# Reshaping a nanobody against a UPF0122 protein

The target is SAMN02745227_00179, a UPF0122 protein from Proteinivoraceae, and the sequence may cover just one domain of it.

Target: MLEKITHLNELFDIYGQLLTTKQKRIFELYYHEDLSLGEIAEEEEISRQAVYDTLKRVAHLLENYERVLQIQKQKKENYELIRKMELAIEKKDFNGIKGLLEILKENMR

Starting nanobody: DVQLQESGGGLVQAGGSLRLSCAASGSFSSFFVTGWWRQAPGKEREFVARILGGEFIRLADSVKGRFTISIDSAENTLALQMNRLKPEDTAVYYCFAAENSIYWGQGTQVTVSS

Structure prediction before any mutation:
Amino acid sequence: MLEKITHLNELFDIYGQLLTTKQKRIFELYYHEDLSLGEIAEEEEISRQAVYDTLKRVAHLLENYERVLQIQKQKKENYELIRKMELAIEKKDFNGIKGLLEILKENMR
Amino acid sequence: DVQLQESGGGLVQAGGSLRLSCAASGSFSSFFVTGWWRQAPGKEREFVARILGGEFIRLADSVKGRFTISIDSAENTLALQMNRLKPEDTAVYYCFAAENSIYWGQGTQVTVSS
């Protein structure tokens, strides 16, 4: 549950710009404002089922955007490279640091 | 809506090179993300390469060191330079661009013979 919510929020931070205004609003009310489906339905003047369907569709869209565009995947790989460089610094492994830095520079090139 | 059209596909021998090009009704420099996917016969589509914000490149592991992706701002085209081609690179290559949605081209066939 928490892992799924964290994951969807990360995707929303990246891909929210690809959602319609209504989709973005409903996502925010549910995940950021912690409104119930019923509260959102009243606020947006739609049925509870329509809120649920919208949230389900938005989750699917966000996952599909990541499958195609792979922005979160690259961010995670870059964070892992940074972590490895931090460990190499601790060990004074300067050749290791140079190698990891070249990979990170290529990811940014 | 953004309209995309690929070109440059064809038949090439293993070890050879091809340059794919993609033209768009919008500006490649302004797209959120643009890139290439491919689909081999009987297989699911596979990520090849993309450029994020016109600057940040990601290549699939299977093509790193062999393929280069770039935007030609003067021609307003997205290019995929494919070198040292292998039979396993045989596929239909699809250009895509993301702005307010993901838009796809029709695809161009690349066939690599041994």

The site is mostly helical. It takes in target Ile14 to Leu19, a stretch from Asn64 to Glu77, and the C-terminal end. All structures and binding effects here are computed predictions, not measurements, and may be mistaken.

Residues are numbered sequentially along each chain, not by an antibody scheme. Mutations are always in the binder, and each step starts from, and is compared with, the best design so far.

## Step 1

What follows from Arg50Tyr, Phe96Asn and Ile102Val? In CDR2, Arg50 hydrogen-bonds to the backbone of target Leu69 and Gln70. In CDR3, Phe96 rests on target Val68 and Leu69, and Ile102 on target Tyr65 and Val68.

The modelled interaction gets much weaker, and no reliable pose emerges. Losing a hydrogen-bond donor and hydrophobic cover together may explain it.

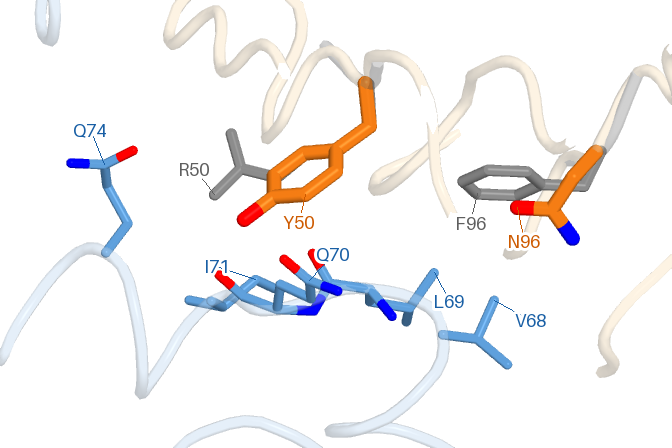
Arg50Tyr and Phe96Asn overlaid on the earlier pose near target Val68 to Ile71, with old side chains gray, new ones orange and target residues blue. Each close-up shows one of several predicted models, with close polar atoms joined by dashes; the description keeps to bonds found in a majority of the models.

## Step 2

How do Val33Ala, Phe56Asp and Ser101Gly fare? Val33 in CDR1 touches target Leu69, Phe56 in CDR2 lies against target Met108, and Ser101 grazes target Leu18.

The predicted effect is positive, and all three are carried forward. Ala33 still meets Leu69, which binder Phe32 now reaches too, while Asp56 only brushes target Arg109. Gly101 forms a backbone hydrogen bond to target Tyr65, though binder Arg50 loses its bond to Gln70. Smaller residues may allow a closer fit, but the credit cannot be divided.

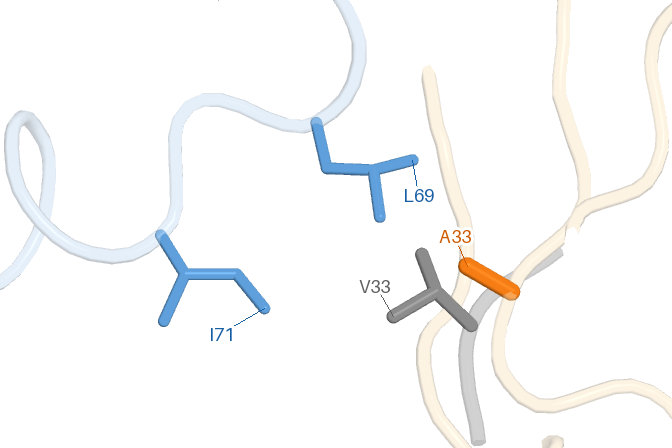
Val33Ala beside target Leu69 and Ile71.

## Step 3

What about Phe96Tyr, Gly101Arg and Ile102Leu? These CDR3 positions cover target Tyr65, Val68 and Leu69, with Gly101 supplying the backbone bond.

The set is expected to hurt. All three keep their partners, and the bond survives, so the contacts leave the loss unexplained.

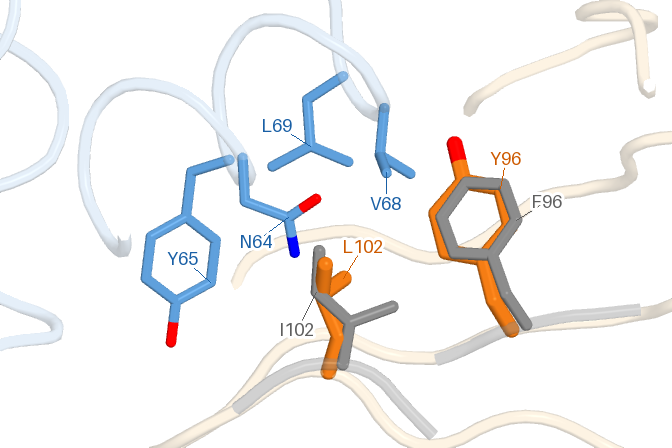
Ile102Leu and Phe96Tyr near target Tyr65, Val68 and Leu69.

## Step 4

What if Phe96Tyr and Ile102Leu come with Gly101Val, at the same patch around target Tyr65 and Val68?

The predicted effect is strongly negative. Val101 hardly reaches Tyr65, and the backbone bond passes to binder Asn100. Only position 101 differs from step 3, so valine suits it less than arginine here, perhaps because branching near the backbone restricts the loop.

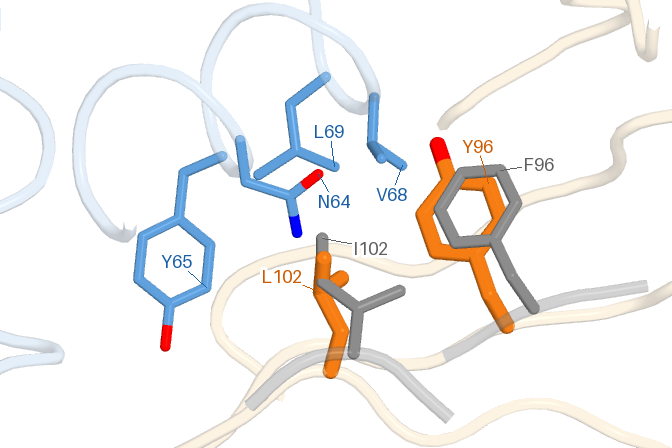
Ile102Leu and Phe96Tyr with target Asn64, Tyr65, Val68 and Leu69.

## Step 5

How does the design respond to Phe32Met and Asp56Ser? Phe32 spans target Tyr15, Gln17, Leu18, Leu69 and Ile71, while Asp56 skims target Arg109.

The modelled interaction weakens. Met32 retains only Tyr15 and Leu18, Ser56 has no lasting partner, and binder Gly101 loses its bond. A broad ring probably bridges the two target segments better than a flexible chain.

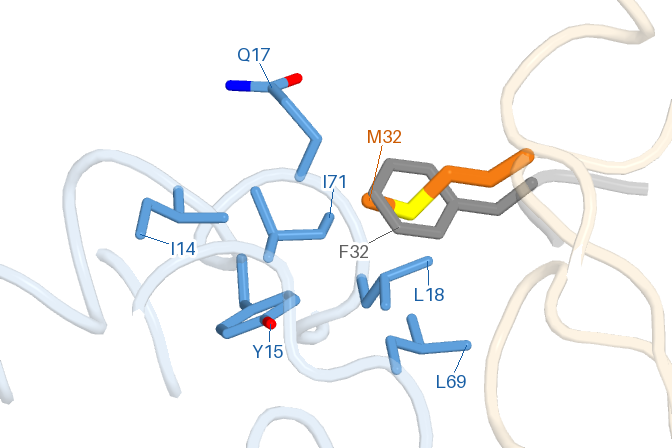
Phe32Met among target Tyr15, Gln17, Leu18, Leu69 and Ile71.

## Step 6

What do Ile57Met and Arg58Gly do in CDR2? Ile57 grazes target Asn107 and Arg109. Arg58 hydrogen-bonds to target Gln70 and Gln74 and forms a salt bridge with Glu77, despite the nearby positive Lys73.

Their predicted effect is negative. Met57 settles against Arg109, but Gly58 gives up the polar network, and binder Asp61 ends up near the like-charged target Glu77. The lost network is the likely cost.

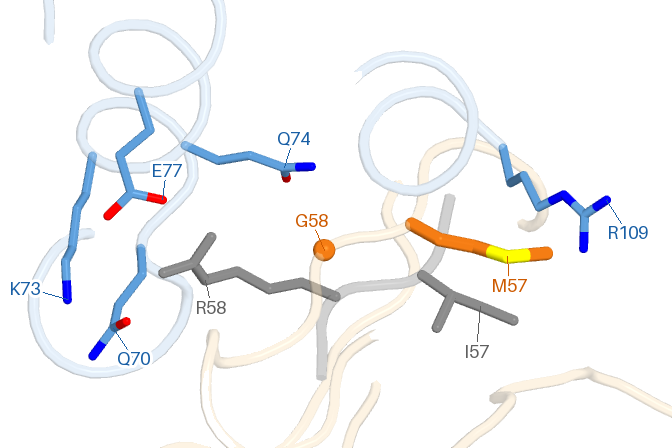
Arg58Gly and Ile57Met with target Gln70, Gln74, Glu77 and Arg109.

## Step 7

What comes of Arg50Thr, Ile57Glu and Arg58Glu? Arg50 bonds to the target Leu69 backbone, Ile57 skims the target's tail, and Arg58 pairs with target Glu77.

They are expected to hurt badly, and the complex cannot be placed with confidence. Threonine is probably too short for the backbone bond, and Glu58 would face another negative charge.

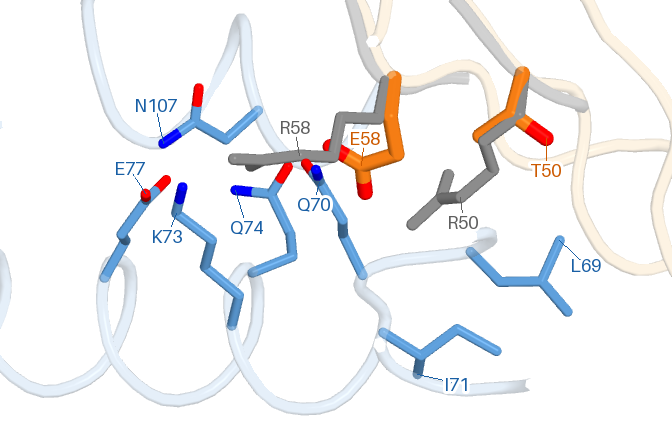
Arg58Glu and Arg50Thr overlaid on the earlier pose near target Leu69, Gln70, Gln74 and Glu77.

## Step 8

Where do Phe32Gly and Gly101Asn lead? Phe32 reaches from target Tyr15 to Ile71, and Gly101 bonds to target Tyr65.

The modelled interaction becomes far weaker. Gly32 only brushes target Leu18, and Asn101 lacks the backbone bond. Binder Arg50 also loses its bond and Arg58 its salt bridge, which suggests that the whole nanobody shifts.

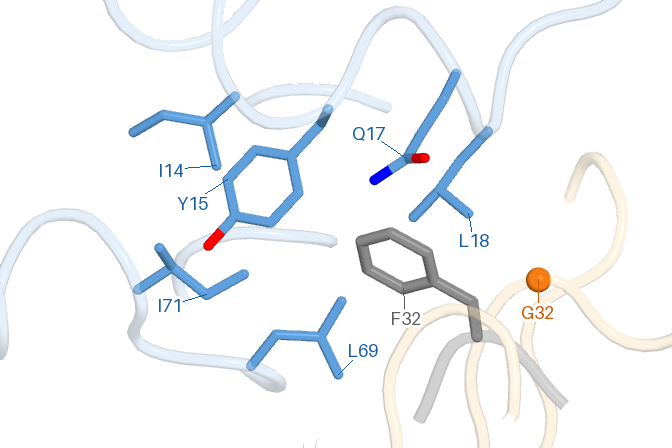
Phe32Gly with target Tyr15, Leu18, Leu69 and Ile71.

## Step 9

What is the effect of Ile57Tyr, Arg58Asn and Glu99Trp? Arg58 engages target Gln70, Gln74 and Glu77, while Ile57 grazes the target's tail and Glu99 grazes target Leu18.

The predicted effect is negative. Asn58 still bonds to Gln74 but loses Gln70 and Glu77, and neither new ring finds much to touch. A short, neutral amide seems to do only part of arginine's job.

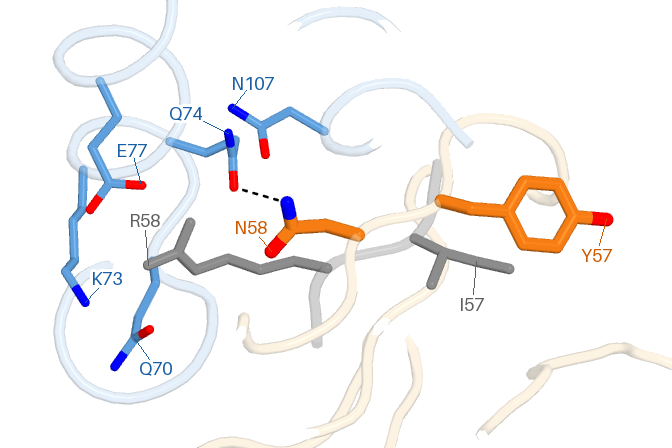
Arg58Asn and Ile57Tyr with target Gln70, Gln74, Glu77 and Asn107.

## Step 10

How do Glu55Thr, Phe96Arg and Ala98Phe play out? Glu55 lightly touches target Arg109, Phe96 covers target Val68 and Leu69, and Ala98 sits against Leu69.

The modelled interaction weakens sharply, with no dependable pose. Arg96 would put a charge on a hydrophobic patch, and Phe98 may crowd it.

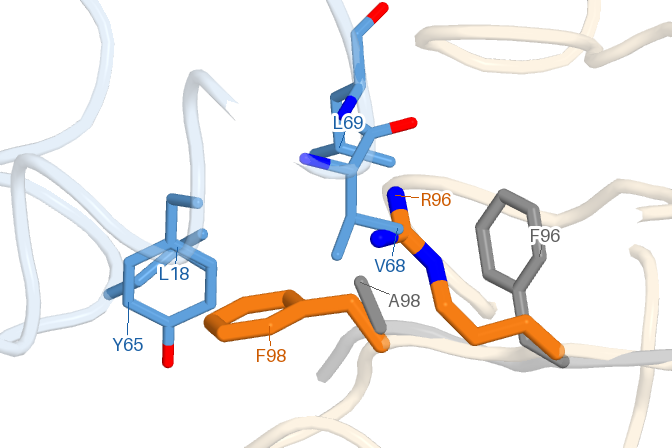
Ala98Phe and Phe96Arg overlaid on the earlier pose near target Tyr65, Val68 and Leu69.

## Step 11

What happens with Ala33Ser and Phe96Gly? Both original residues contact target Leu69, and Phe96 also meets Val68.

This pair is expected to hurt. Ser33 scarcely touches Leu69, Gly96 makes no stable contact, and binder Phe47 and Arg58 let go of target Gln70. Reduced hydrophobic cover is the likely cause.

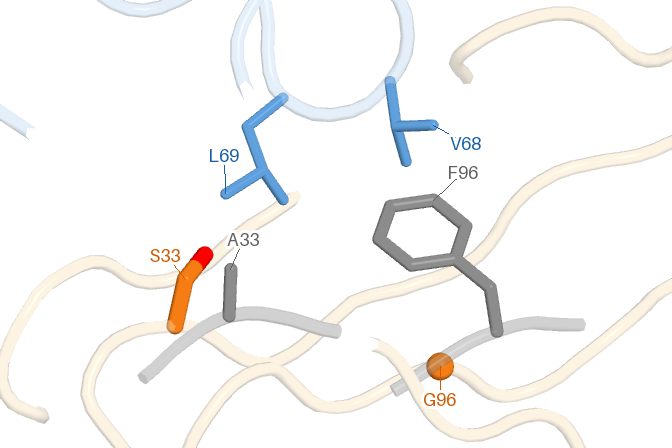
Phe96Gly and Ala33Ser beside target Val68 and Leu69.

## Step 12

What do Asp56Trp, Ile57Asp and Arg58Leu bring? Asp56 and Ile57 skim target Arg109, while Arg58 links target Gln70, Gln74 and Glu77.

The modelled interaction gets weaker. Trp56 and Asp57 merely graze the target's tail. Leu58 leans on Gln74 but can form neither side-chain hydrogen bonds nor a salt bridge, which probably accounts for the loss.

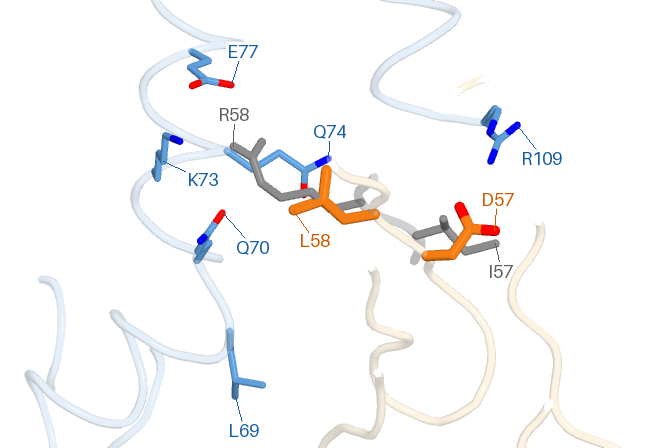
Arg58Leu and Ile57Asp with target Gln70, Gln74, Glu77 and Arg109.

## Step 13

How does the interface take Leu52Phe and Phe96Tyr? Leu52 in CDR2 rests on target Ile71, and Phe96 on target Val68 and Leu69.

The predicted effect is about neutral, and neither is kept. Both rings retain those partners. Tyr96 thus seems tolerable, which points to positions 101 and 102 for the losses in steps 3 and 4.

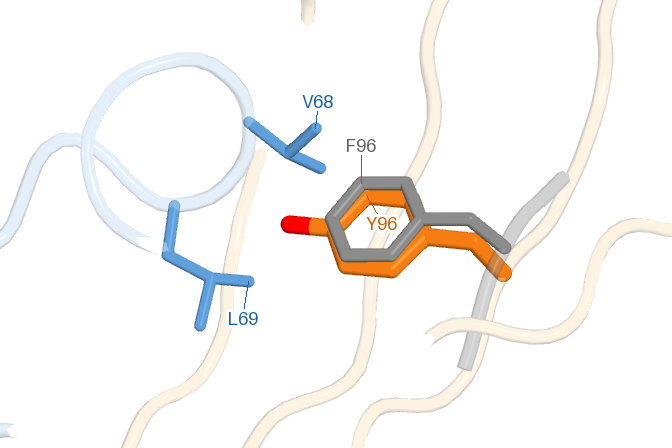
Phe96Tyr against target Val68 and Leu69.

## Step 14

What results from Ala33Leu, Arg58Ile and Ile102Val? Ala33 touches target Leu69, Arg58 pairs with target Glu77, and Ile102 covers target Tyr65 and Val68.

The predicted effect is severely negative, and no trustworthy pose appears. Crowding at 33, lost polar bonds at 58 and shorter reach at 102 could each contribute.

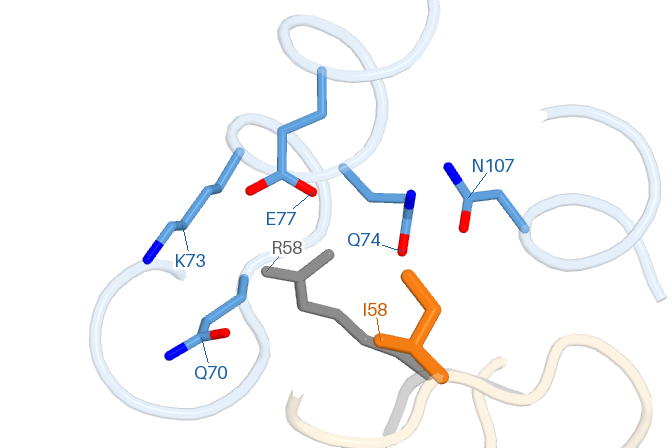
Arg58Ile overlaid on the earlier pose near target Gln70, Gln74 and Glu77.

## Step 15

How do Arg50Phe and Asp56Leu compare? Arg50 bonds to the target Leu69 backbone, while Asp56 has only a faint contact with target Arg109.

They are expected to hurt greatly, leaving the pose uncertain. Phenylalanine's side chain cannot donate that bond, and position 56 is peripheral, so Phe50 is the likelier cause.

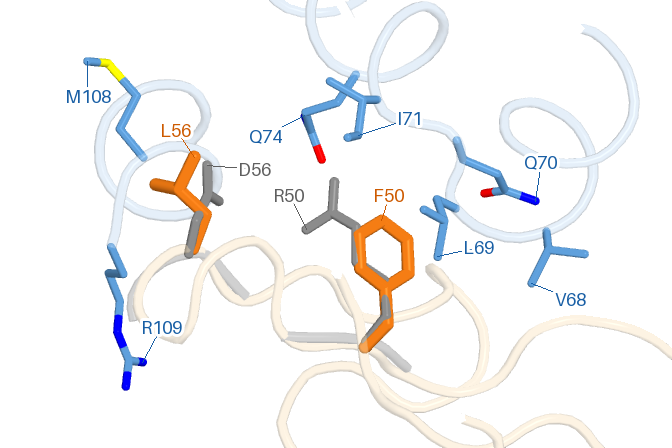
Arg50Phe and Asp56Leu overlaid on the earlier pose near target Leu69, Met108 and Arg109.

## Step 16

What about Arg50Tyr with Asn100Glu? Arg50 holds the target Leu69 backbone, and Asn100 in CDR3 grazes target Tyr65.

The modelled interaction is much weaker. Tyr50 keeps the backbone bond, and Glu100 brushes target Leu18 and Tyr65. However, binder Trp37 loses its bond to the target Val68 backbone, and Phe47 and Arg58 lose target Gln70. The bond alone seems insufficient, and a rigid ring may displace its neighbours, though Glu100 could share the blame.

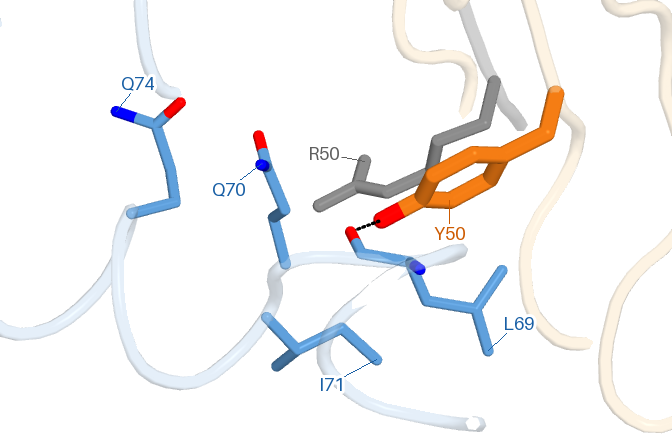
Arg50Tyr with target Leu69, Gln70, Ile71 and Gln74.

## Step 17

What follows from Leu52Pro and Glu55Leu? Leu52 lies on target Ile71, and Glu55 skims target Arg109.

The modelled interaction is essentially unchanged, and neither is adopted. Pro52 loses Ile71, and Leu55 grazes target Met108. Binder Arg50 picks up Ile71, perhaps compensating, and takes over the bond to target Gln74 from Arg58.

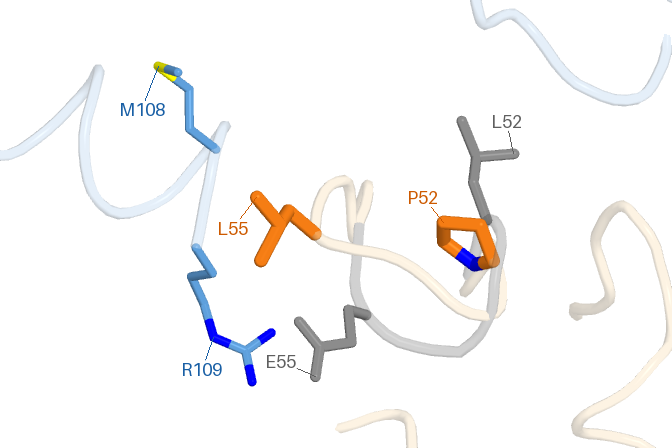
Glu55Leu and Leu52Pro near target Met108 and Arg109, with the old binder overlaid on the new pose.

## Step 18

How do Ala33Val and Gly101Leu turn out? Ala33 meets target Leu69, and Gly101 makes its backbone bond to target Tyr65.

Their predicted effect is strongly negative, with no settled pose. The starting design accommodated Val33, so suspicion falls on Leu101, whose bulk may not fit beside the target helix.

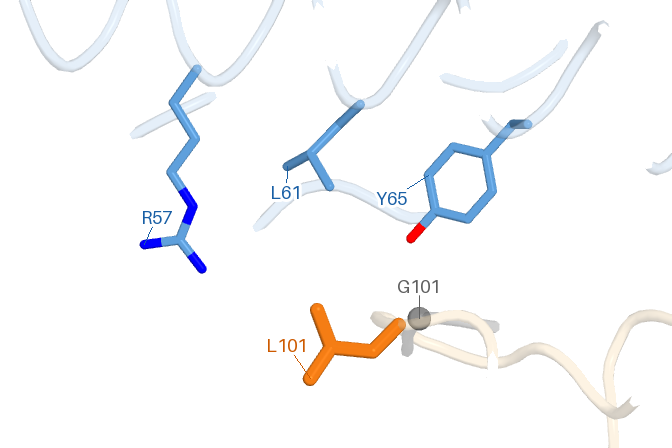
Gly101Leu near target Arg57, Leu61 and Tyr65.

## Step 19

What do Glu55Gly and Asn100Lys change? Glu55 lightly touches target Arg109, and Asn100 lightly touches target Tyr65.

The pair is expected to help, and both are kept. Gly55 remains marginal, while Lys100 now lies against target Leu18, plausibly through its long hydrocarbon stem. The higher net positive charge may also matter, and neither mutation is tested alone.

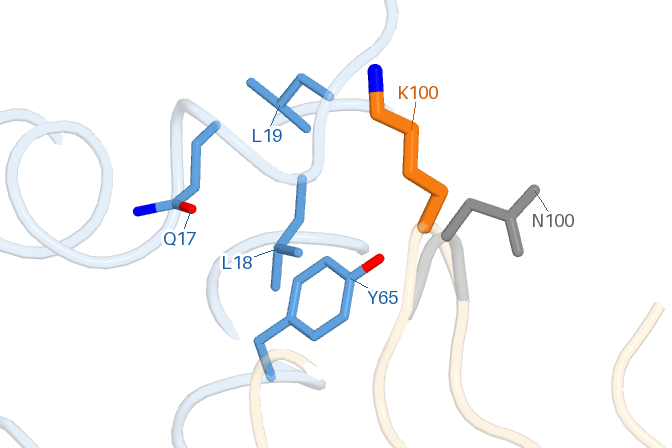
Asn100Lys with target Gln17, Leu18, Leu19 and Tyr65.

## The resulting design

The overall best comes from step 19 and carries Val33Ala, Glu55Gly, Phe56Asp, Asn100Lys and Ser101Gly. Its predicted interaction is far stronger than the starting design's, and its interface is modelled with confidence.

Sequence: DVQLQESGGGLVQAGGSLRLSCAASGSFSSFFATGWWRQAPGKEREFVARILGGGDIRLADSVKGRFTISIDSAENTLALQMNRLKPEDTAVYYCFAAEKGIYWGQGTQVTVSS

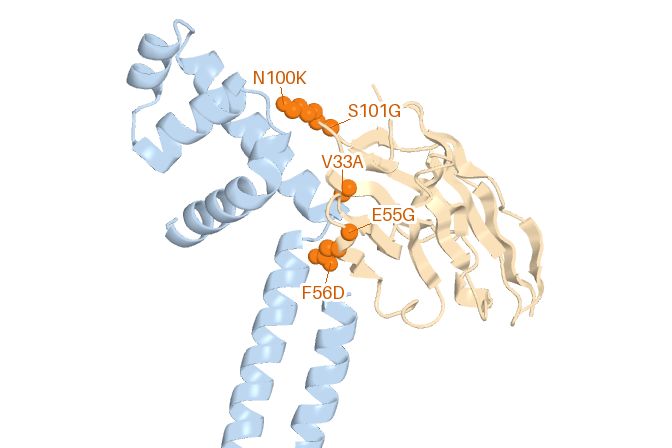
The whole final complex, with the target pale blue, the binder pale orange and side chains that differ from the start as orange spheres.

## What this target wants

The predictions favor hydrophobic cover over target Val68 and Leu69, supplied by an aromatic ring at binder position 96, small alanines at 33 and 98, Ile102, and framework Trp37 and Trp104. Phe32 bridges this patch to target Tyr15 and Leu18, where Lys100 adds contact.

Among polar contacts, they favor Arg50 at the target Leu69 backbone and Arg58 facing target Gln70, Gln74 and Glu77. Binder Trp37 bonds to the Val68 backbone, and glycine is preferred at 101 for its backbone bond to target Tyr65. Binder position 52 appears tolerant, and 55 to 57 contribute little contact.

Because mutations always come in groups, these preferences are inferences. The predictions argue against replacing either arginine, shrinking Phe32, putting a nonaromatic residue at 96, or adding bulk at 33, 98 or 101.